# Fitting a nanobody to the aromatic and acidic face of a YqzL protein

This site mixes aromatic rings with acidic side chains, on helices and loops. A binder has to shield the rings from water while leaving nearby charges paired or solvated. The target is a YqzL family protein from Bacillus, possibly just one domain of it.

Target sequence: MNSDSLKQEFIKEFVDDTILQMKEGAKQEFKGYVYLNGEFRKDSRIVEEQEVRDYIYQFWSSGTFSLWK

Starting nanobody: QVQLQESGGGLVQAGDSLRLSCTTSGSSFTILLMGWFRQAPGEEREFGASILRRGLTDYADSVKGRFTISRDNAKNTVYLQMNSLKAEDTAVYYCAADARRRYNPSLSDNYWGQGTQVTVSS

The two are predicted to dock like this:
């Protein structure tokens, strides 16, 4: 399996962790996204969880990093 | 501070099997990516195998089909089952962790064990 596939799966797990931390109150916000009263919000608008997941994924996948580095 | 402790290295004959273990301590979360690297005398440390928290694996071509990486997240332990060992597998084997969480993924947060010697005689 090539390292690009492993990076993609790494980021997906990182997204899951970030979402969980927001729901548990351990992380207050991510780039303007917050979790309040059982709902995700962006700039006071209610948004679907999938929108938040997609944003986190795109944010990290557009960055430059190498696994193990 | 994440600490990695390897065990299971030793001297074996070609064709033998050996199982390495590596236990993680000092982390408040299950490490996302664990792996094994190896370094033969006079050579650069090279990738052997890796495993994500959810079980997706990756292997170097030189060990595919002979080595199997696995993990037990409840025990914070990663294993390397090495079958059909060859003289060219002789190396110090290092457990490694990519422990990134809560930080920019572009910033490394890597930890390494002290290594365990595997020697395969012909």
């Amino acid at each position: 399996m090539n390292s690009d596939s492993l990076k993609q799966e790494f980021i997906k797990e990182f997204v899951d962790d970030t979402i969980l931390q927001m729901k548990e109150g351990a992380k207050q916000e991510f780039k303007g996204y917050v979790y309040l009263n059982g709902e995700f919000r962006k700039d006071s608008r209610i948004v679907e969880e999938q929108e938040v997941r997609d944003y986190i994924y795109q944010f990290w996948s557009s960055g430059t990093f190498s696994l193990w580095k | 501070q994440v600490q990695l402790q390897e065990s299971g290295g030793g001297l074996v004959q070609a064709g033998d099997s050996l199982r390495l273990s590596c236990t993680t301590s000092g982390s408040s979360f299950t490490i996302l990516l664990m792996g094994w690297f190896r370094q033969a005398p006079g050579e650069e440390r090279e990738f052997g195998a890796s495993i994500l928290r959810r079980g997706l694996t990756d292997y170097a071509d030189s060990v595919k089909g002979r080595f199997t990486i696995s993990r037990d997240n409840a025990k914070n332990t990663v294993y390397l089952q090495m079958n059909s060992l060859k003289a060219e597998d002789t190396a110090v084997y290092y457990c490694a962790a990519d422990a990134r969480r809560r930080y920019n993924p572009s910033l490394s947060d890597n930890y390494w064990g002290q290594g365990t010697q595997v020697t395969v005689s012909s």

Both chains are numbered sequentially, without an antibody numbering scheme. All structures and binding outcomes here come from computation, and none from measurement. Each mutant is built on, and compared with, the best design so far, called the reference.

## Target Trp68 and the N-terminal helix

With tyrosine in place of Met34 in the binder's CDR1, predicted affinity comes out behind the starting design. Either residue only grazes target Trp68, but binder Asp98 loses its packing and hydrogen bond there. The ring may disturb its neighbours while adding nothing itself.

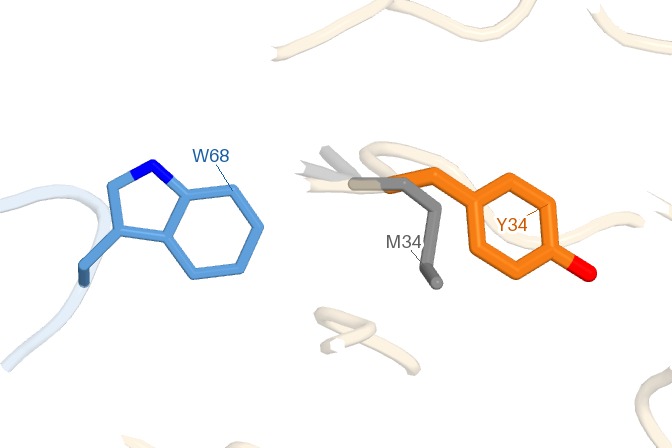
Tyrosine in place of Met34 near target Trp68, with the old side chain gray, the new orange and target residues blue. Here and below, any dashes link polar atoms that lie close in one sampled model; the text counts only contacts that most of the models share.

A CDR2 mutant has tyrosine in place of Leu52 and serine in place of Thr57, and its predicted binding is judged far worse. No reliable complex emerges. Leu52 rests on target Leu6, Glu9 and Phe10, while Thr57 only brushes target Met1. Crowding at 52 is plausible, though neither substitution is tested alone.

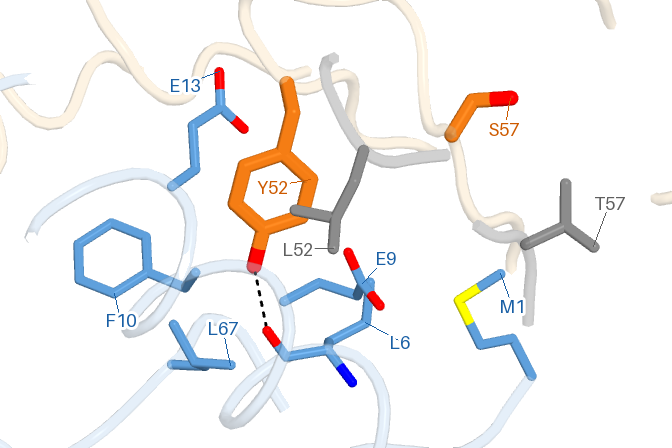
Tyrosine in place of Leu52 and serine in place of Thr57, with target Met1, Leu6, Glu9 and Phe10.

## Around target Phe14

If you put leucine in place of Pro105 in CDR3, predicted binding goes up. Proline touches target Phe14 and Trp60, and leucine extends that coverage to Phe65. Its longer, branched side chain probably fills the space among the rings better. This mutant becomes the reference.

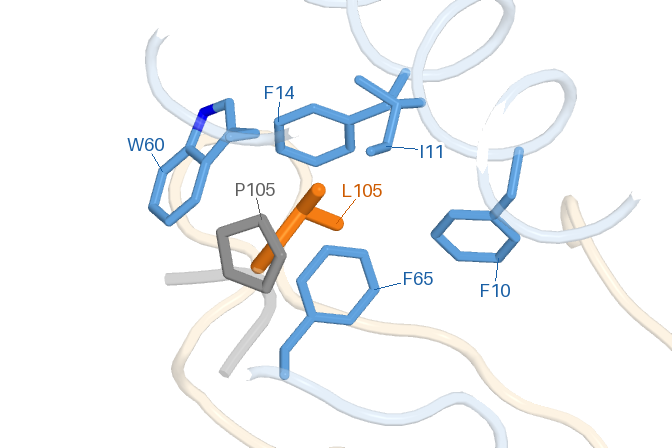
Leucine in place of Pro105 among target Phe14, Trp60 and Phe65.

Phenylalanine in place of Leu32 in CDR1 brings a large loss of predicted affinity. The leucine nestles against target Phe10, Glu13 and Phe14, whereas the mutant finds no dependable binding position. A rigid ring may not fit so close to the helix.

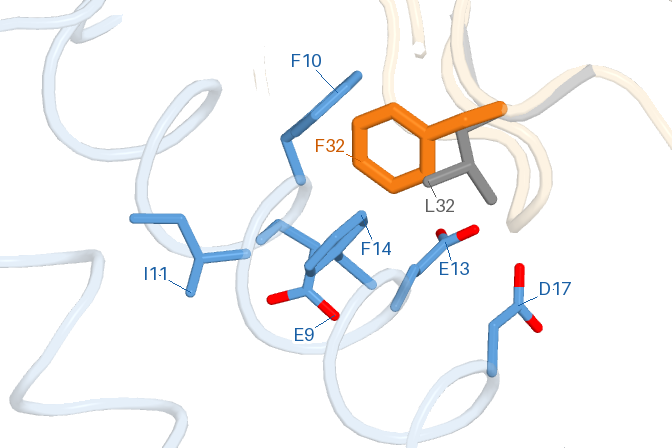
Phenylalanine in place of Leu32, overlaid on the reference pose by target Phe10, Glu13 and Phe14.

For phenylalanine in place of Leu105 with glutamate in place of Ser108, the computed verdict is detrimental. Residue 105 leaves the target's aromatic cluster for its Lys27, while Glu108 bonds to target Lys69 through its own backbone. Lost aromatic packing is a likely cause, but the substitutions cannot be separated.

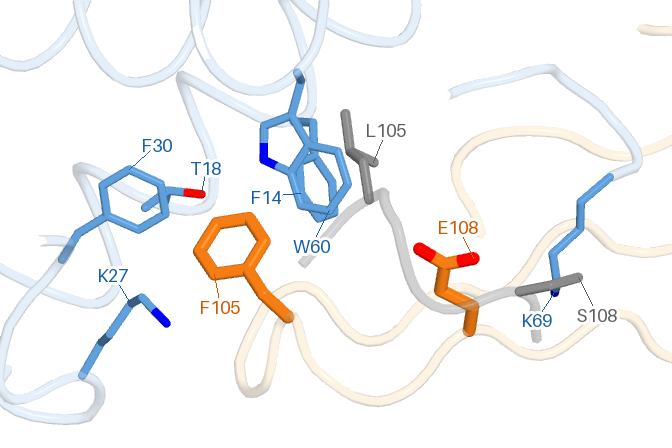
Phenylalanine in place of Leu105 and glutamate in place of Ser108, with the old binder overlaid on the new pose near target Lys27, Trp60 and Lys69.

## The two ends of the target chain

Evaluated next, glutamate in place of Asp58 in CDR2 neither helps nor hurts predicted binding. The contact moves from target Met1 to Leu6, suggesting that this edge accepts either length of acid. The reference keeps aspartate.

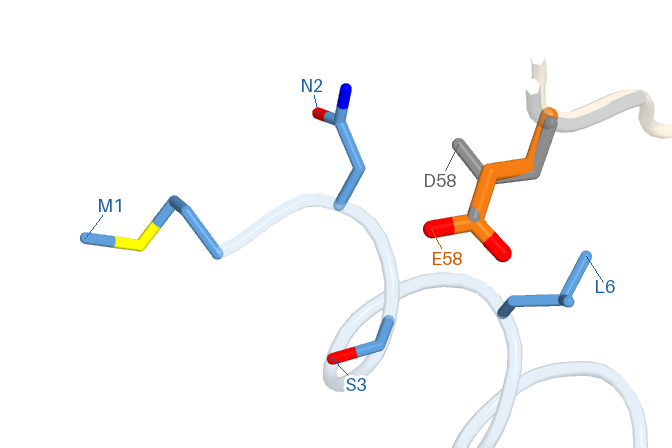
Glutamate in place of Asp58 near target Met1 and Leu6.

With arginine in place of Leu33 in CDR1, modelled affinity falls behind the reference. Leucine lies against target Phe10, Leu67 and Trp68. Arginine keeps Trp68, reaches Phe65 and hydrogen bonds to the Ser66 backbone, but the binder shifts and its Leu32 leaves target Phe10 and Glu13. A new salt bridge from binder Asp58 to target Lys69 apparently cannot repay the lost packing.

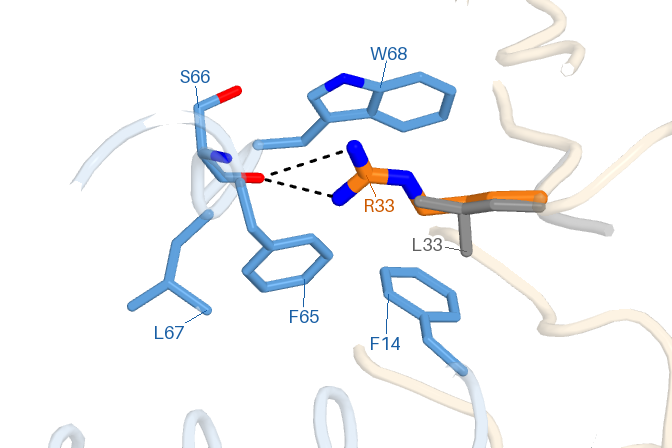
Arginine in place of Leu33, with the old binder overlaid on the new pose by target Phe65, Ser66 and Trp68.

Aspartate in place of Gly35 in CDR1, paired with alanine in place of Ser108, is judged far worse for predicted binding, with no credible docking. Gly35 skirts target Trp68, and Ser108 hydrogen bonds to the target's Lys69 backbone. Burying a charge, removing the hydroxyl, or both could be responsible.

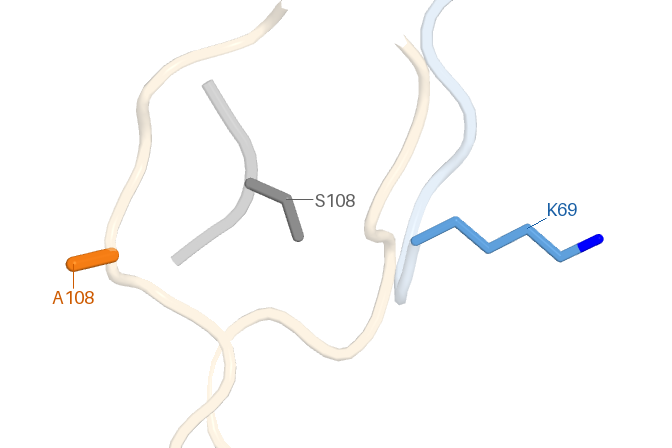
Alanine in place of Ser108, overlaid on the reference pose beside target Lys69.

## Around target Trp60 and Trp68

If you put tyrosine in place of Asn104 in CDR3, predicted binding goes down. Asparagine sits against target Trp60, while tyrosine only skims Trp60 and Phe14. The ring seems poorly placed to stack on either.

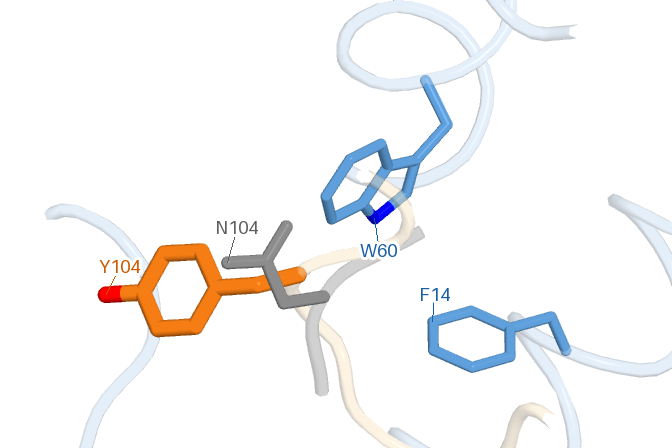
Tyrosine in place of Asn104 near target Phe14 and Trp60.

Phenylalanine in place of Ala97 in CDR3 means a loss of predicted affinity. Both residues have only marginal contact with target Trp68, so the contacts leave the drop unexplained.

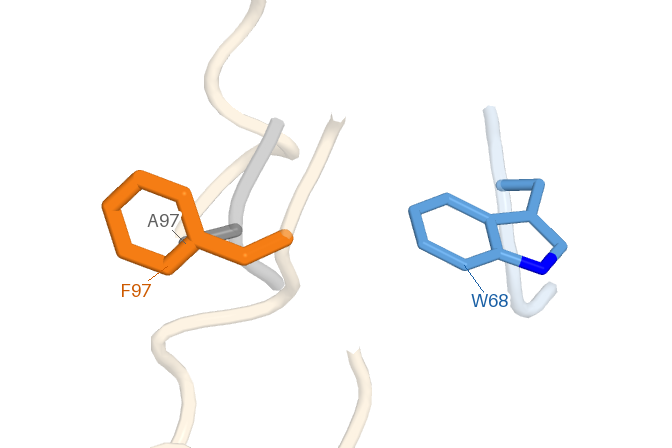
Phenylalanine in place of Ala97 near target Trp68.

For tryptophan in place of Leu33, the computed verdict is strongly detrimental, and no trustworthy complex forms. Together with the arginine result, this suggests that the space between target Phe10, Leu67 and Trp68 suits a compact nonpolar side chain.

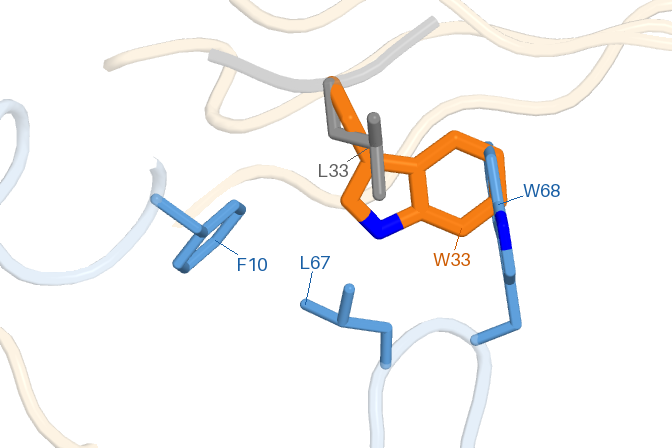
Tryptophan in place of Leu33, overlaid on the reference pose among target Phe10, Leu67 and Trp68.

Evaluated together in CDR3, methionine in place of Ser106 and valine in place of Asn110 help predicted binding. Serine hardly reaches target Trp60, whereas methionine lies across Trp60, Gly63, Thr64 and Phe65. Valine gives up a hydrogen bond to the target's Trp68 backbone but contacts both Trp68 and Lys69. Binder Thr30 also engages target Phe14 and Asp17. Greater nonpolar burial probably explains the gain, though its division between the substitutions is unknown. Both enter the reference.

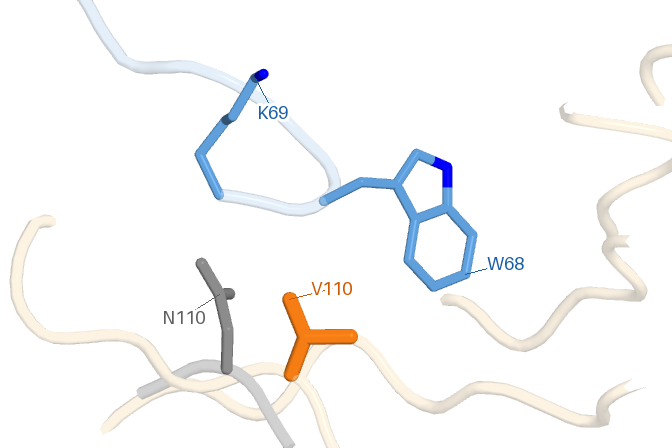
Valine in place of Asn110 beside target Trp68 and Lys69.

With tryptophan in place of Tyr103 and proline in place of Leu105, expected affinity comes out behind the reference. Tryptophan keeps tyrosine's contacts with target Gln21, Ala26 and Lys27 but loses its hydrogen bond to the Ala26 backbone. Proline gives up target Phe10, Ile11 and Phe65, all of which Leu105 covers in this reference. The earlier single substitution at 105 suggests that proline bears some of the cost.

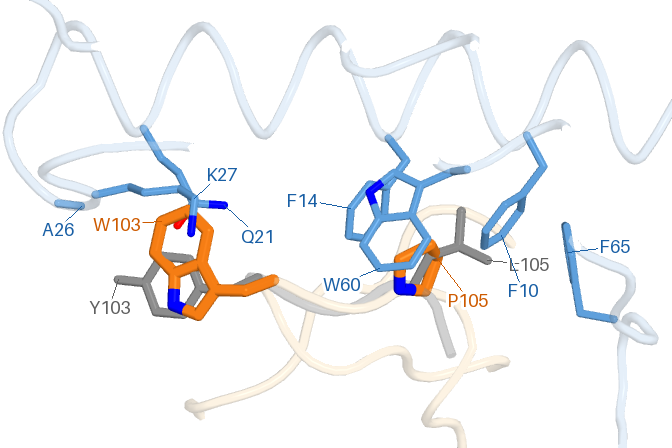
Tryptophan in place of Tyr103 and proline in place of Leu105, with target Phe10, Gln21, Ala26 and Phe65.

Alanine in place of Leu33, combined with phenylalanine in place of Asp98 in CDR3, is judged far worse for modelled binding. Alanine keeps leucine's partners with less bulk. Phe98 meets target Phe10, Phe14, Phe65 and Leu67, but aspartate's packing and backbone hydrogen bond at Trp68 disappear, and the binder shifts. The pair may loosen the hold on that tryptophan.

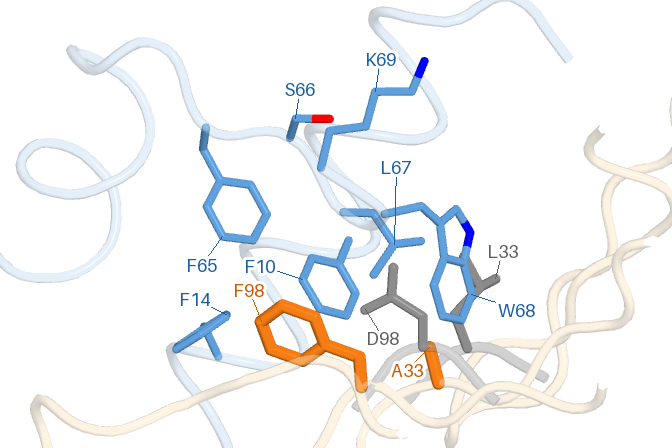
Alanine in place of Leu33 and phenylalanine in place of Asp98, with target Phe10, Phe65, Leu67 and Trp68.

## The target surface from Asp17 to Phe65

If you put isoleucine in place of Thr30 in CDR1, predicted binding rises. Isoleucine retains the packing against target Phe14 and Asp17 but cannot hydrogen bond to the acid, which gains a salt bridge from binder Arg102. Probably the ring gets a greasier neighbour and the charge a better partner. The reference takes on Ile30.

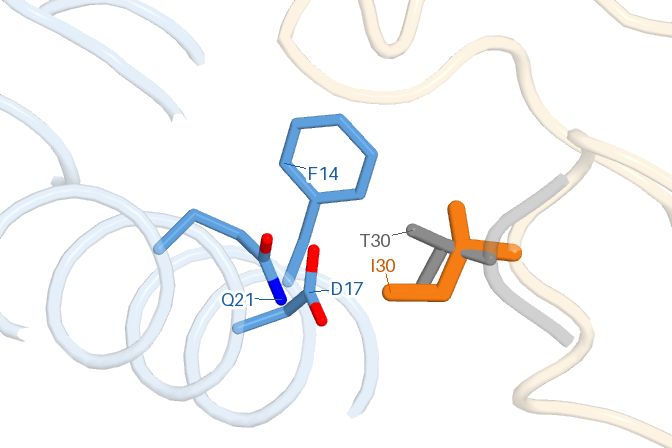
Isoleucine in place of Thr30 near target Phe14 and Asp17.

Tyrosine in place of Leu105 brings a large loss of predicted affinity. It keeps most of leucine's partners and hydrogen bonds to the target's Trp60 backbone, but loses target Ile11, while binder Asp98 leaves target Phe10. As with phenylalanine here, the ring may be the wrong shape.

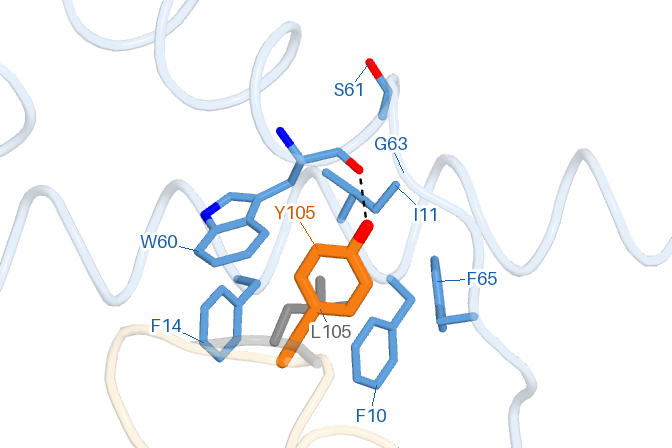
Tyrosine in place of Leu105 among target Phe10, Ile11, Phe14, Trp60 and Phe65.

For glutamine in place of Met106, the computed verdict is strongly detrimental. Residue 106 abandons the target's Trp60 patch for its Phe30, Lys31 and Phe59, and binder Ile30 loses target Phe14. Glutamine is about as long as methionine, so polarity is the likely problem.

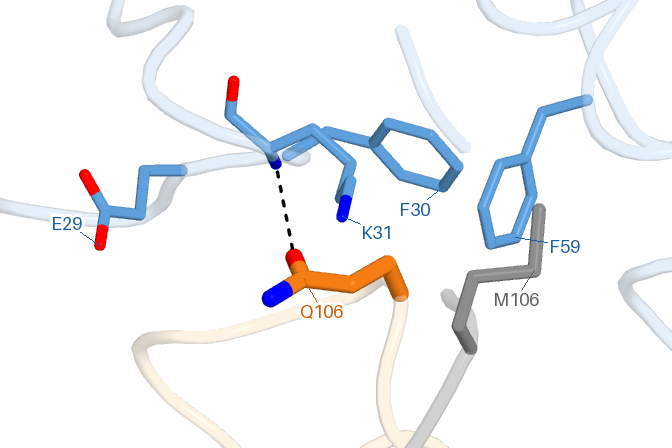
Glutamine in place of Met106, with the old binder overlaid on the new pose near target Phe30, Lys31 and Phe59.

## What the site asks of a binder

The best design carries Ile30, Leu105, Met106 and Val110. It is predicted to bind far better than the starting nanobody, with a confidently modelled interface.

Final sequence: QVQLQESGGGLVQAGDSLRLSCTTSGSSFIILLMGWFRQAPGEEREFGASILRRGLTDYADSVKGRFTISRDNAKNTVYLQMNSLKAEDTAVYYCAADARRRYNLMLSDVYWGQGTQVTVSS

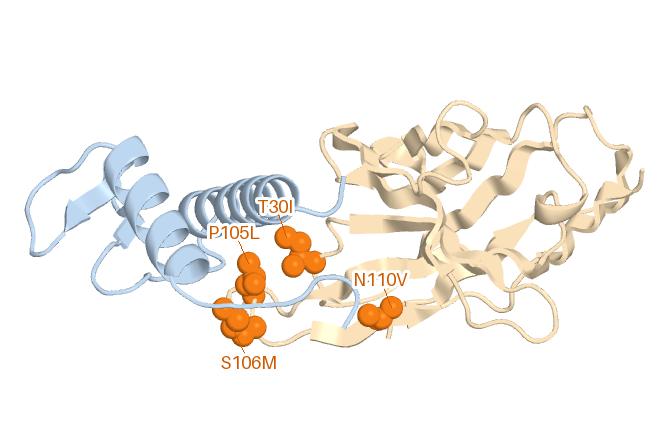
The final complex, with the target pale blue, the binder pale orange and the substituted side chains as orange spheres.

The predictions favor aliphatic side chains against the target's rings. Binder Leu32, Leu33 and Leu52 surround target Phe10, Ile30 covers target Phe14, and Leu105 reaches both of these along with Trp60 and Phe65. Position 106 prefers flexible, nonpolar methionine, and Val110, tested only alongside it, flanks target Trp68.

The favored design also keeps polar partners: binder Arg54 and Arg102 pair with target Asp16 and Asp17, while binder Asp98, Arg100 and Ser108 hydrogen bond to the backbone of the target's tail.

The predictions argue against large rings at binder positions 32, 33, 34, 97, 104 and 105, a charge at 33, and a polar side chain at 106. A new hydrogen bond or salt bridge is not expected to make up for disrupted nonpolar packing.